# Side-chain swaps in a nanobody against a Terrabacteria protein

The starting design is a 119-residue nanobody that sets all three binding loops, CDR1 to CDR3, against a largely helical, acidic surface. Its target is a large polyvalent protein-associated domain-containing protein from the Terrabacteria group, possibly a single domain of it.

Target sequence: MLTNEIVLKVFSDYLNRDTDFEVVLTSRGYTVMGFDNHRQDWNTVDYCPTPEALRDSLLNAYESFRELEITGGDRDLTEKEEAQIIEEQNALTALCEKEAAKCSS

Starting design: QVQLVETGGGLVQPGGSLRLSCAASGFTVGHNRIGWARQVPGKGLEWVSRIKIKGFIRYQDSVKGRFTISRDNAKSTVYLQMNSLKPEDTAVYYCAKLTVIDNLVQYLWGQGTQVTVSS

Co-folded model of the target and the binder:
């Protein structure tokens, strides 16, 4: 069964690289925060009441990080670049599933 | 159940305006990547506009300056404001969201809304 701990473990390398997103535990549960560089302040991105919501929020954040790395923010992704990022997202999703299967046994 | 519902299509004269809405429904709330694609009769789907979590916005060249994408994250709704409409904008407009379905990241599509621009 997927857990928040599994999701955080799977996304840990990404989270260490991306200084614009953090995961915080609040009274509303796990919460994804995004840093707004223009305002120099943190904003709530998502309240994540389930491990699946946390995974999905971090997949979206991951895509934004990778797009910025690839394009510098100055252009759109090409179809090939988009497909590569989707493949990366699928690998992260598959790792979540694999780790969740270990915990169910 | 996760759904996308497009509304706001219709018949309009050239030079007119329409505002399309795409509402996401389900239990998951998020600042999601949502885009608009269109299917012109006799052609395949083509992206019109996309909006992403950090506010990156892209438009197809043929609609730049005429169409504006926006979102209301509290309502999980994305809008496409279409101004200065042309007959070549006639199409079925679909919204699409990249999400996980059956443990795969793939596009979830709505039913579509017809936009017809004719005099």
């Amino acid at each position: 069964m997927l857990t928040n701990e599994i999701v955080l473990k799977v996304f840990s390398d990404y989270l260490n690289r991306d200084t614009d997103f953090e995961v915080v535990l609040t009274s509303r549960g796990y919460t994804v925060m995004g840093f707004d560089n223009h305002r120099q302040d943190w904003n709530t991105v998502d309240y994540c009441p389930t491990p699946e919501a946390l995974r999905d929020s971090l997949l979206n954040a991951y895509e934004s990080f990778r797009e910025l790395e690839i394009t510098g923010g100055d252009r759109d992704l090409t179809e090939k670049e988009e497909a590569q990022i989707i493949e990366e997202q699928n690998a992260l999703t598959a790792l979540c599933e694999k780790e969740a299967a270990k915990c169910s046994s | 159940q996760v759904q996308l519902v497009e509304t706001g299509g219709g018949l309009v004269q050239p030079g007119g305006s329409l505002r399309l809405s795409c509402a996401a429904s389900g239990f998951t709330v998020g600042h999601n990547r949502i885009g608009w694609a269109r299917q012109v009769p006799g052609k395949g789907l083509e992206w019109v506009s996309r909006i992403k979590i950090k506010g990156f916005i892209r438009y197809q060249d043929s609609v730049k300056g005429r169409f504006t994408i926006s979102r209301d994250n509290a309502k999980s709704t994305v809008y496409l404001q279409m101004n200065s409409l042309k007959p070549e904008d006639t199409a079925v407009y679909y919204c699409a969201k990249l999400t996980v379905i059956d443990n795969l990241v793939q596009y979830l599509w709505g039913q579509g809304t017809q936009v017809t621009v004719s005099s």

Numbering runs sequentially along each chain, not by an antibody scheme. In CDR1, His31 rests on target Val45, Asn32 hydrogen-bonds to target Asn60, and Arg33 pairs with target Glu63. CDR2 forms salt bridges with target Asp20, Glu63, Glu67 and Glu82, while CDR3 lies along target Ile86, Gln89, Asn90 and Glu97. All structures and effects on binding described here are computed predictions, not laboratory measurements.

## Phenylalanine 56 to histidine

Histidine at this CDR2 position is predicted to be neutral. Phe56 only grazes target Leu68, and histidine finds no steady partner, so little appears to be lost. The starting design stays.

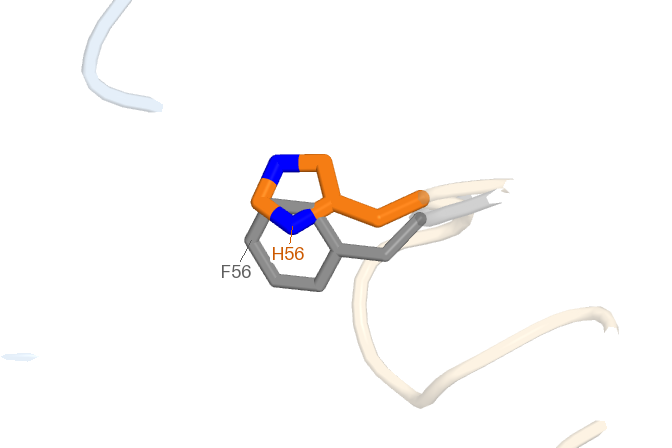
Phenylalanine 56 to histidine, with the old side chain gray and the new orange; target residues, blue in other close-ups, are too distant to be drawn. Throughout, dashed lines are the polar contacts of just the one model drawn; the text counts only contacts that most of the models share.

## Threonine 28 to asparagine and leucine 98 to lysine

This double variant ranks better, and both swaps carry forward. Asn28 hydrogen-bonds to the backbone of target Val45, where threonine has no steady contact. Lys98 preserves leucine's packing against target Ile86 and adds salt bridges to target Glu63 and Glu82. A hydrocarbon stem with a charged tip plausibly suits this mixed patch, although neither swap can be credited alone.

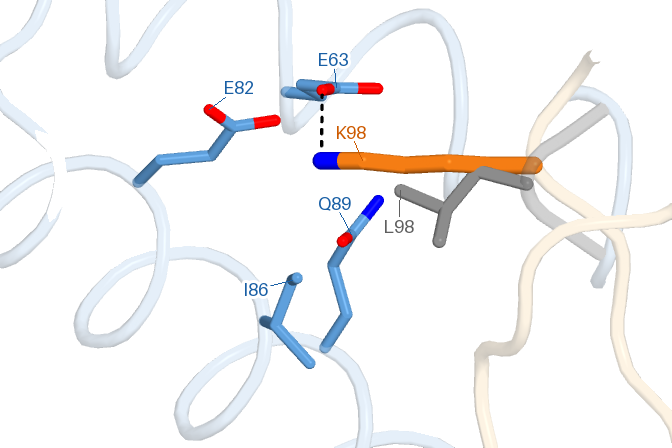
Leucine 98 to lysine, with target Glu63, Glu82, Ile86 and Gln89.

## Asparagine 32 to aspartate

Aspartate here is predicted to destabilize the complex relative to the best design so far. The hydrogen bond to target Asn60 disappears, and binder Asn28 and His31 also lose contacts. Replacing an amide donor with a negative charge probably unsettles CDR1 on this acidic surface.

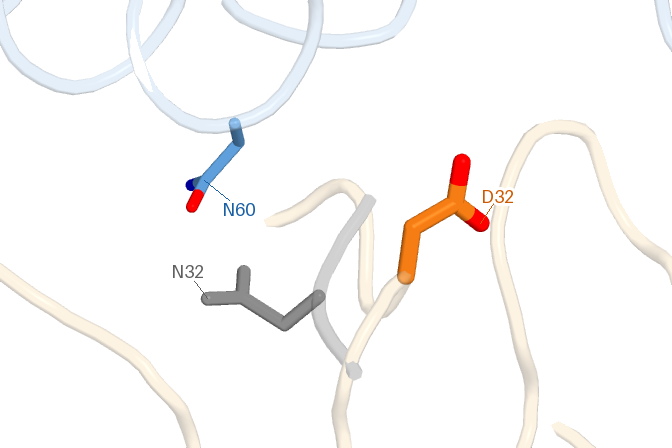
Asparagine 32 to aspartate, beside target Asn60.

## Valine 105 to isoleucine

The isoleucine swap is predicted to be beneficial and is kept. Like valine, it packs against target Gln89 and makes a backbone hydrogen bond to target Asn90. Binder Asn103 gains contact with target Thr93, but the contacts offer no clear explanation.

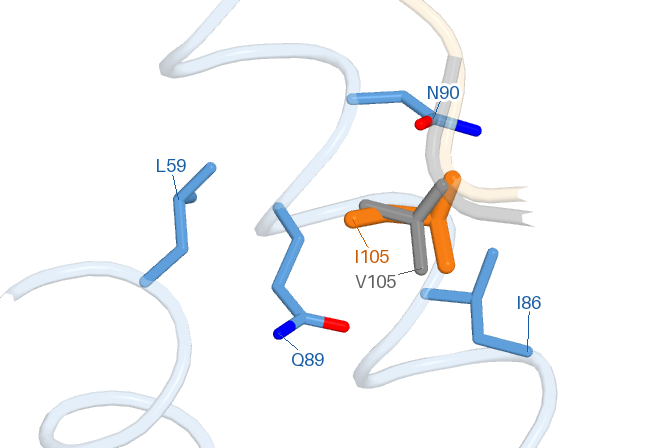
Valine 105 to isoleucine, among target Leu59, Ile86, Gln89 and Asn90.

## Lysine 98 to serine and isoleucine 105 to leucine

Together these swaps rank far worse. Ser98 loses the salt bridge to target Glu63, and binder Arg33 loses its bridges to target Glu67 and Glu82. Leu105 keeps isoleucine's contacts, which makes the missing charge the likelier cause, though it is not isolated.

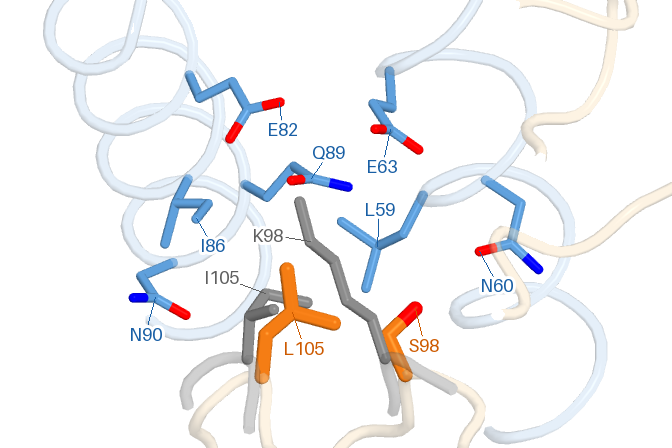
Lysine 98 to serine and isoleucine 105 to leucine, with target Glu63, Glu82, Gln89 and Asn90.

## Phenylalanine 56 to isoleucine

With isoleucine, the ranking is essentially unchanged. Phenylalanine brushes target Glu67 and Gly73, and isoleucine brushes target Glu67 and Asp76. One marginal contact seems as good as another, and Phe56 remains.

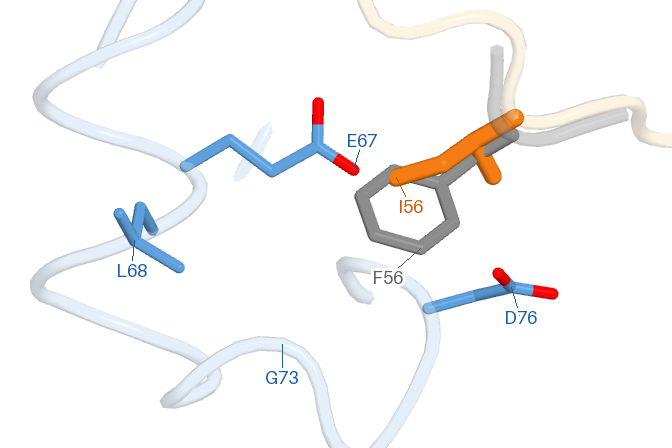
Phenylalanine 56 to isoleucine, near target Glu67, Leu68, Gly73 and Asp76.

## Lysine 54 to tyrosine

Tyrosine at this CDR2 position is predicted to be strongly deleterious. It lies against target Ser64 but gives up lysine's salt bridge to target Asp20. The ring's packing apparently cannot compensate for that charge pair.

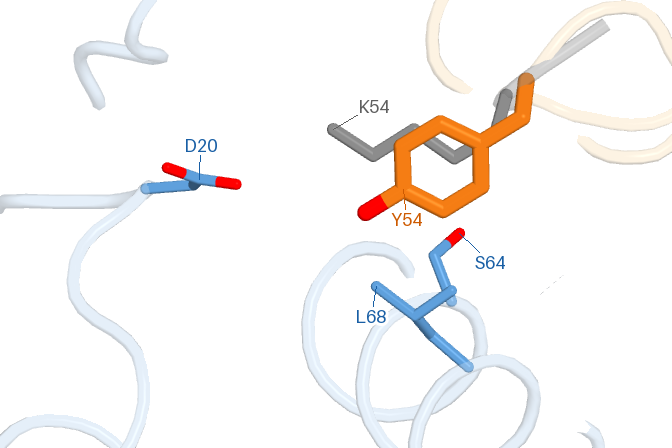
Lysine 54 to tyrosine, with target Asp20, Ser64 and Leu68.

## Histidine 31 to serine

The serine variant ranks worse. His31 nestles among target Phe21, Val45, Ser57, Asn60 and Ala61, hydrogen-bonding to Ser57. Serine retains the Val45 contact and a backbone bond to Asn60, and adds a bond to target Asp46, but is probably too small to fill the site.

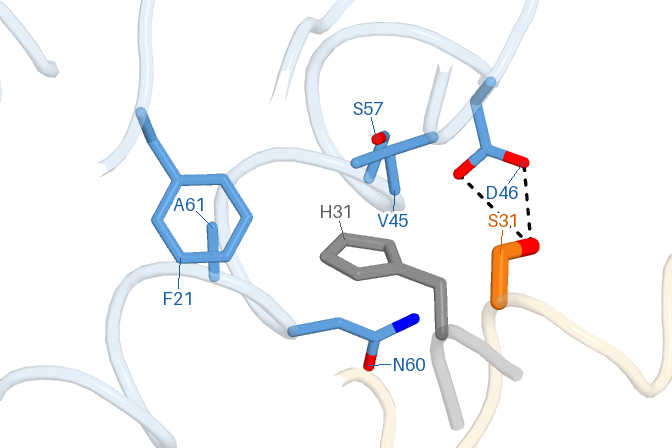
Histidine 31 to serine, among target Phe21, Val45, Asp46, Ser57 and Asn60.

## Asparagine 103 to tyrosine

This CDR3 swap ranks far worse. Asn103 sits against target Thr93 and Glu97 and hydrogen-bonds to the latter. The tyrosine variant cannot be placed reliably on the target, so the structural cause is uncertain.

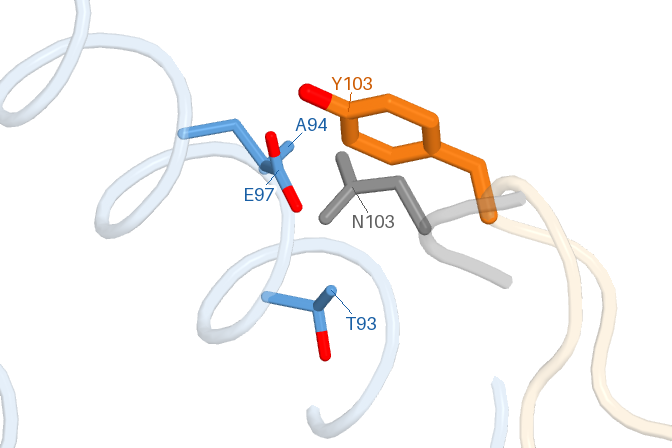
Asparagine 103 to tyrosine, with target Thr93, Ala94 and Glu97.

## Asparagine 28 to aspartate and lysine 52 to glycine

The pair is predicted to destabilize the complex. Asp28 loses the bond to the backbone of target Val45 and brings a like charge near target Asp46. Gly52 gives up salt bridges to target Glu67 and Asp76. Either swap could be responsible.

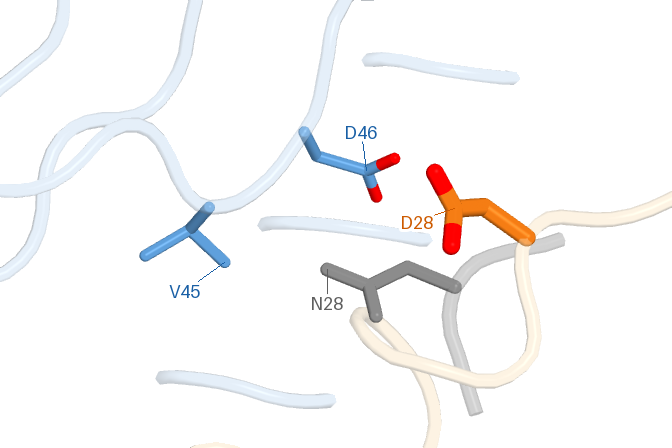
Asparagine 28 to aspartate, beside target Val45 and Asp46.

## Lysine 98 to arginine

Arginine ranks level with the best design so far, so lysine stays. It keeps the bridge to target Glu63 and also reaches target Glu82, Ile86 and Gln89. Since these additions bring no predicted gain, a long, positive side chain may be sufficient.

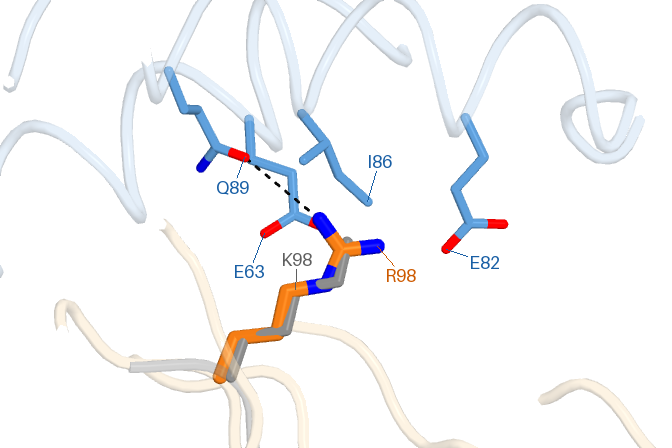
Lysine 98 to arginine, with target Glu63, Glu82, Ile86 and Gln89.

## Asparagine 103 to glycine and tyrosine 107 to arginine

A strongly deleterious effect is predicted for this combination. Gly103 loses the hydrogen bond to target Glu97 and nearly all its packing. Arg107 forms a salt bridge to target Glu82, where tyrosine now has no steady contact. An added charge pair thus guarantees nothing, although the two effects cannot be separated.

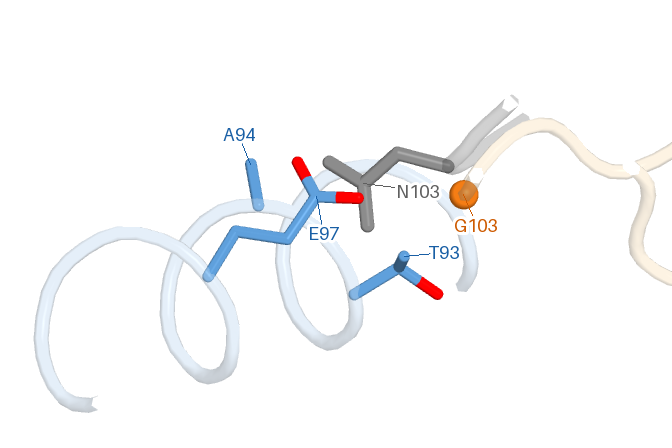
Asparagine 103 to glycine, near target Thr93, Ala94 and Glu97.

## Lysine 52 to serine

Serine is predicted to stabilize the complex greatly and joins the best design so far. It only skims target Glu67, whereas lysine forms salt bridges with target Glu67 and Asp76. Binder Ile105 gains packing against target Asn90, but the contacts do not explain so large a gain. Relief of crowding among the basic side chains of CDR2 is one possibility.

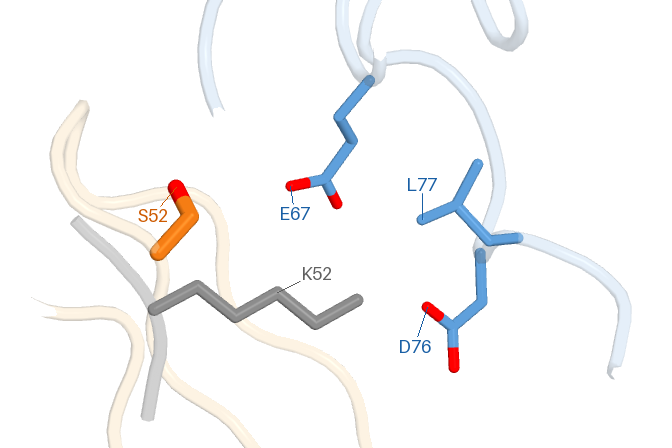
Lysine 52 to serine, with target Glu67, Asp76 and Leu77.

## Histidine 31 to phenylalanine and asparagine 103 to leucine

These two hydrophobic swaps together rank worse. Phe31 still meets target Phe21 and Val45, but shifts toward target Gly34 and Asn43 and loses the hydrogen bonds to target Ser57. Leu103 lies against target Thr93 and Glu97 without asparagine's hydrogen bond. Both remove polar contacts, so this variant alone cannot assign the cost.

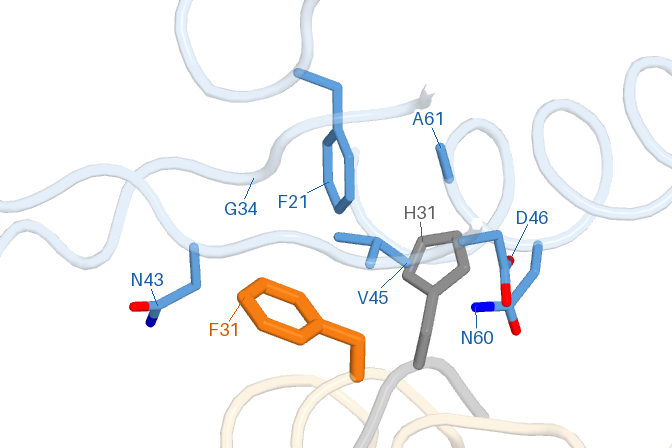
Histidine 31 to phenylalanine, among target Phe21, Gly34, Asn43, Val45 and Asn60.

## Isoleucine 105 to valine

Returning to valine is predicted to be neutral, and isoleucine is retained. Valine loses packing against target Ile86 and Asn90 but keeps the backbone bond and the contact with target Gln89. Isoleucine's earlier advantage may depend on the surrounding sequence.

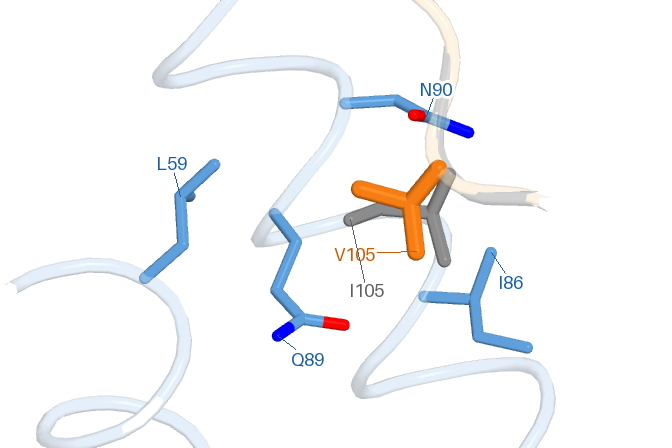
Isoleucine 105 to valine, with target Leu59, Ile86, Gln89 and Asn90.

## Asparagine 28 to tyrosine and arginine 58 to histidine

This variant ranks far worse. Tyr28 trades a hydrogen bond to the backbone of target Val45 for packing, and binder His31 loses hold of target Ser57. The shorter His58 no longer bonds to the backbone of target Arg75 and scarcely reaches target Asp76. Either loop, or both, may account for the decline.

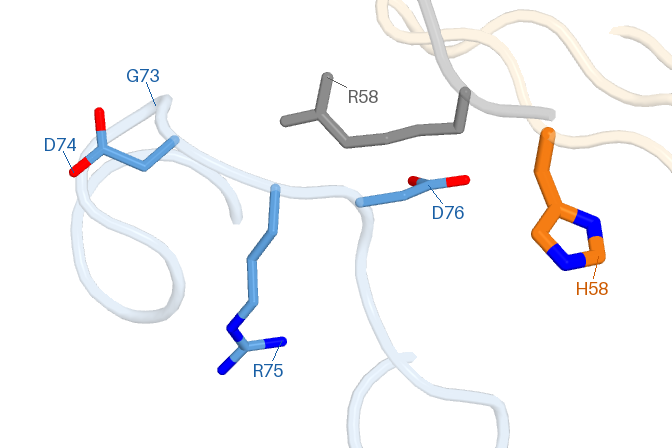
Arginine 58 to histidine, beside target Gly73, Asp74, Arg75 and Asp76.

## Phenylalanine 56 to tyrosine

Tyrosine makes no appreciable difference to the ranking and is not adopted. Phe56 now rests against target Leu68 and Gly73; tyrosine keeps the latter contact and hydrogen-bonds to its backbone. As with histidine and isoleucine, the position appears tolerant.

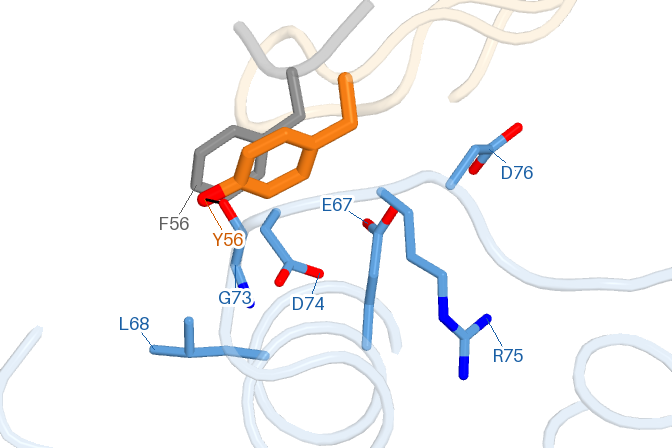
Phenylalanine 56 to tyrosine, near target Glu67, Leu68, Gly73 and Asp76.

## Asparagine 103 to leucine

On its own, leucine is predicted to be neutral, so asparagine stays. Packing against target Thr93 and Glu97 seems to offset the lost hydrogen bond. This points to binder Phe31 as the liability in the earlier pairing.

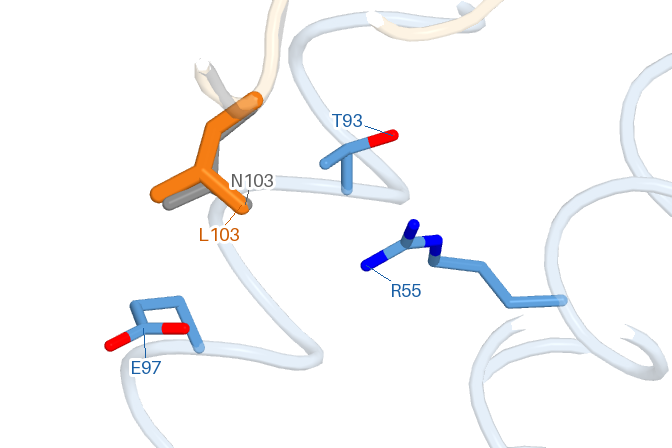
Asparagine 103 to leucine, with target Arg55, Thr93 and Glu97.

## The final design and what the predictions favor

The best design overall ranks far better than the start. It carries threonine 28 to asparagine, lysine 52 to serine, leucine 98 to lysine and valine 105 to isoleucine.

Final design: QVQLVETGGGLVQPGGSLRLSCAASGFNVGHNRIGWARQVPGKGLEWVSRISIKGFIRYQDSVKGRFTISRDNAKSTVYLQMNSLKPEDTAVYYCAKKTVIDNLIQYLWGQGTQVTVSS

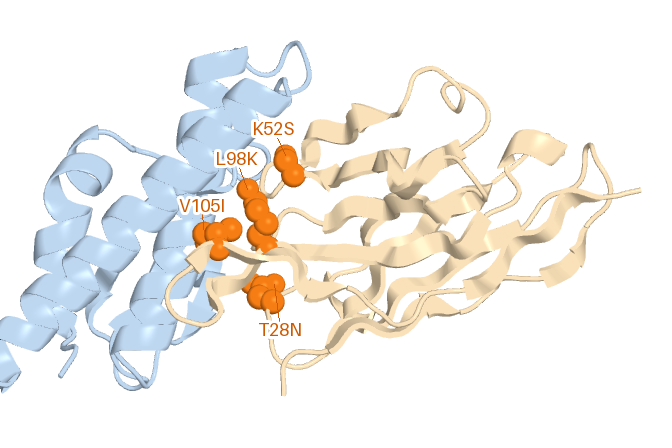
The final complex, with the target pale blue, the binder pale orange and the side chains that differ from the start as orange spheres.

The predictions favor positive charge at particular binder positions: lysine at 54 facing target Asp20, and lysine or arginine at 98 facing target Glu63. Binder Arg33 and Arg50 also pair with target Glu82, and binder Arg58 holds the target loop at Arg75 and Asp76, although none is varied alone. At binder position 52, serine is strongly preferred to lysine despite the nearby acids.

In CDR1, the favored side chains combine fit with hydrogen bonding: histidine at 31 between target Phe21 and Ser57, asparagine at 32 for target Asn60 and, less certainly, asparagine at 28 for the backbone of target Val45. Along the target helix, CDR3 accepts isoleucine or valine at 105 and asparagine or leucine at 103. Binder position 56 tolerates every replacement tried.

The predictions disfavor aspartate at binder position 32, serine and probably phenylalanine at 31, and tyrosine at 54 or 103. Serine at 98 and glycine at 103 are also suspect, though each appears only alongside another swap.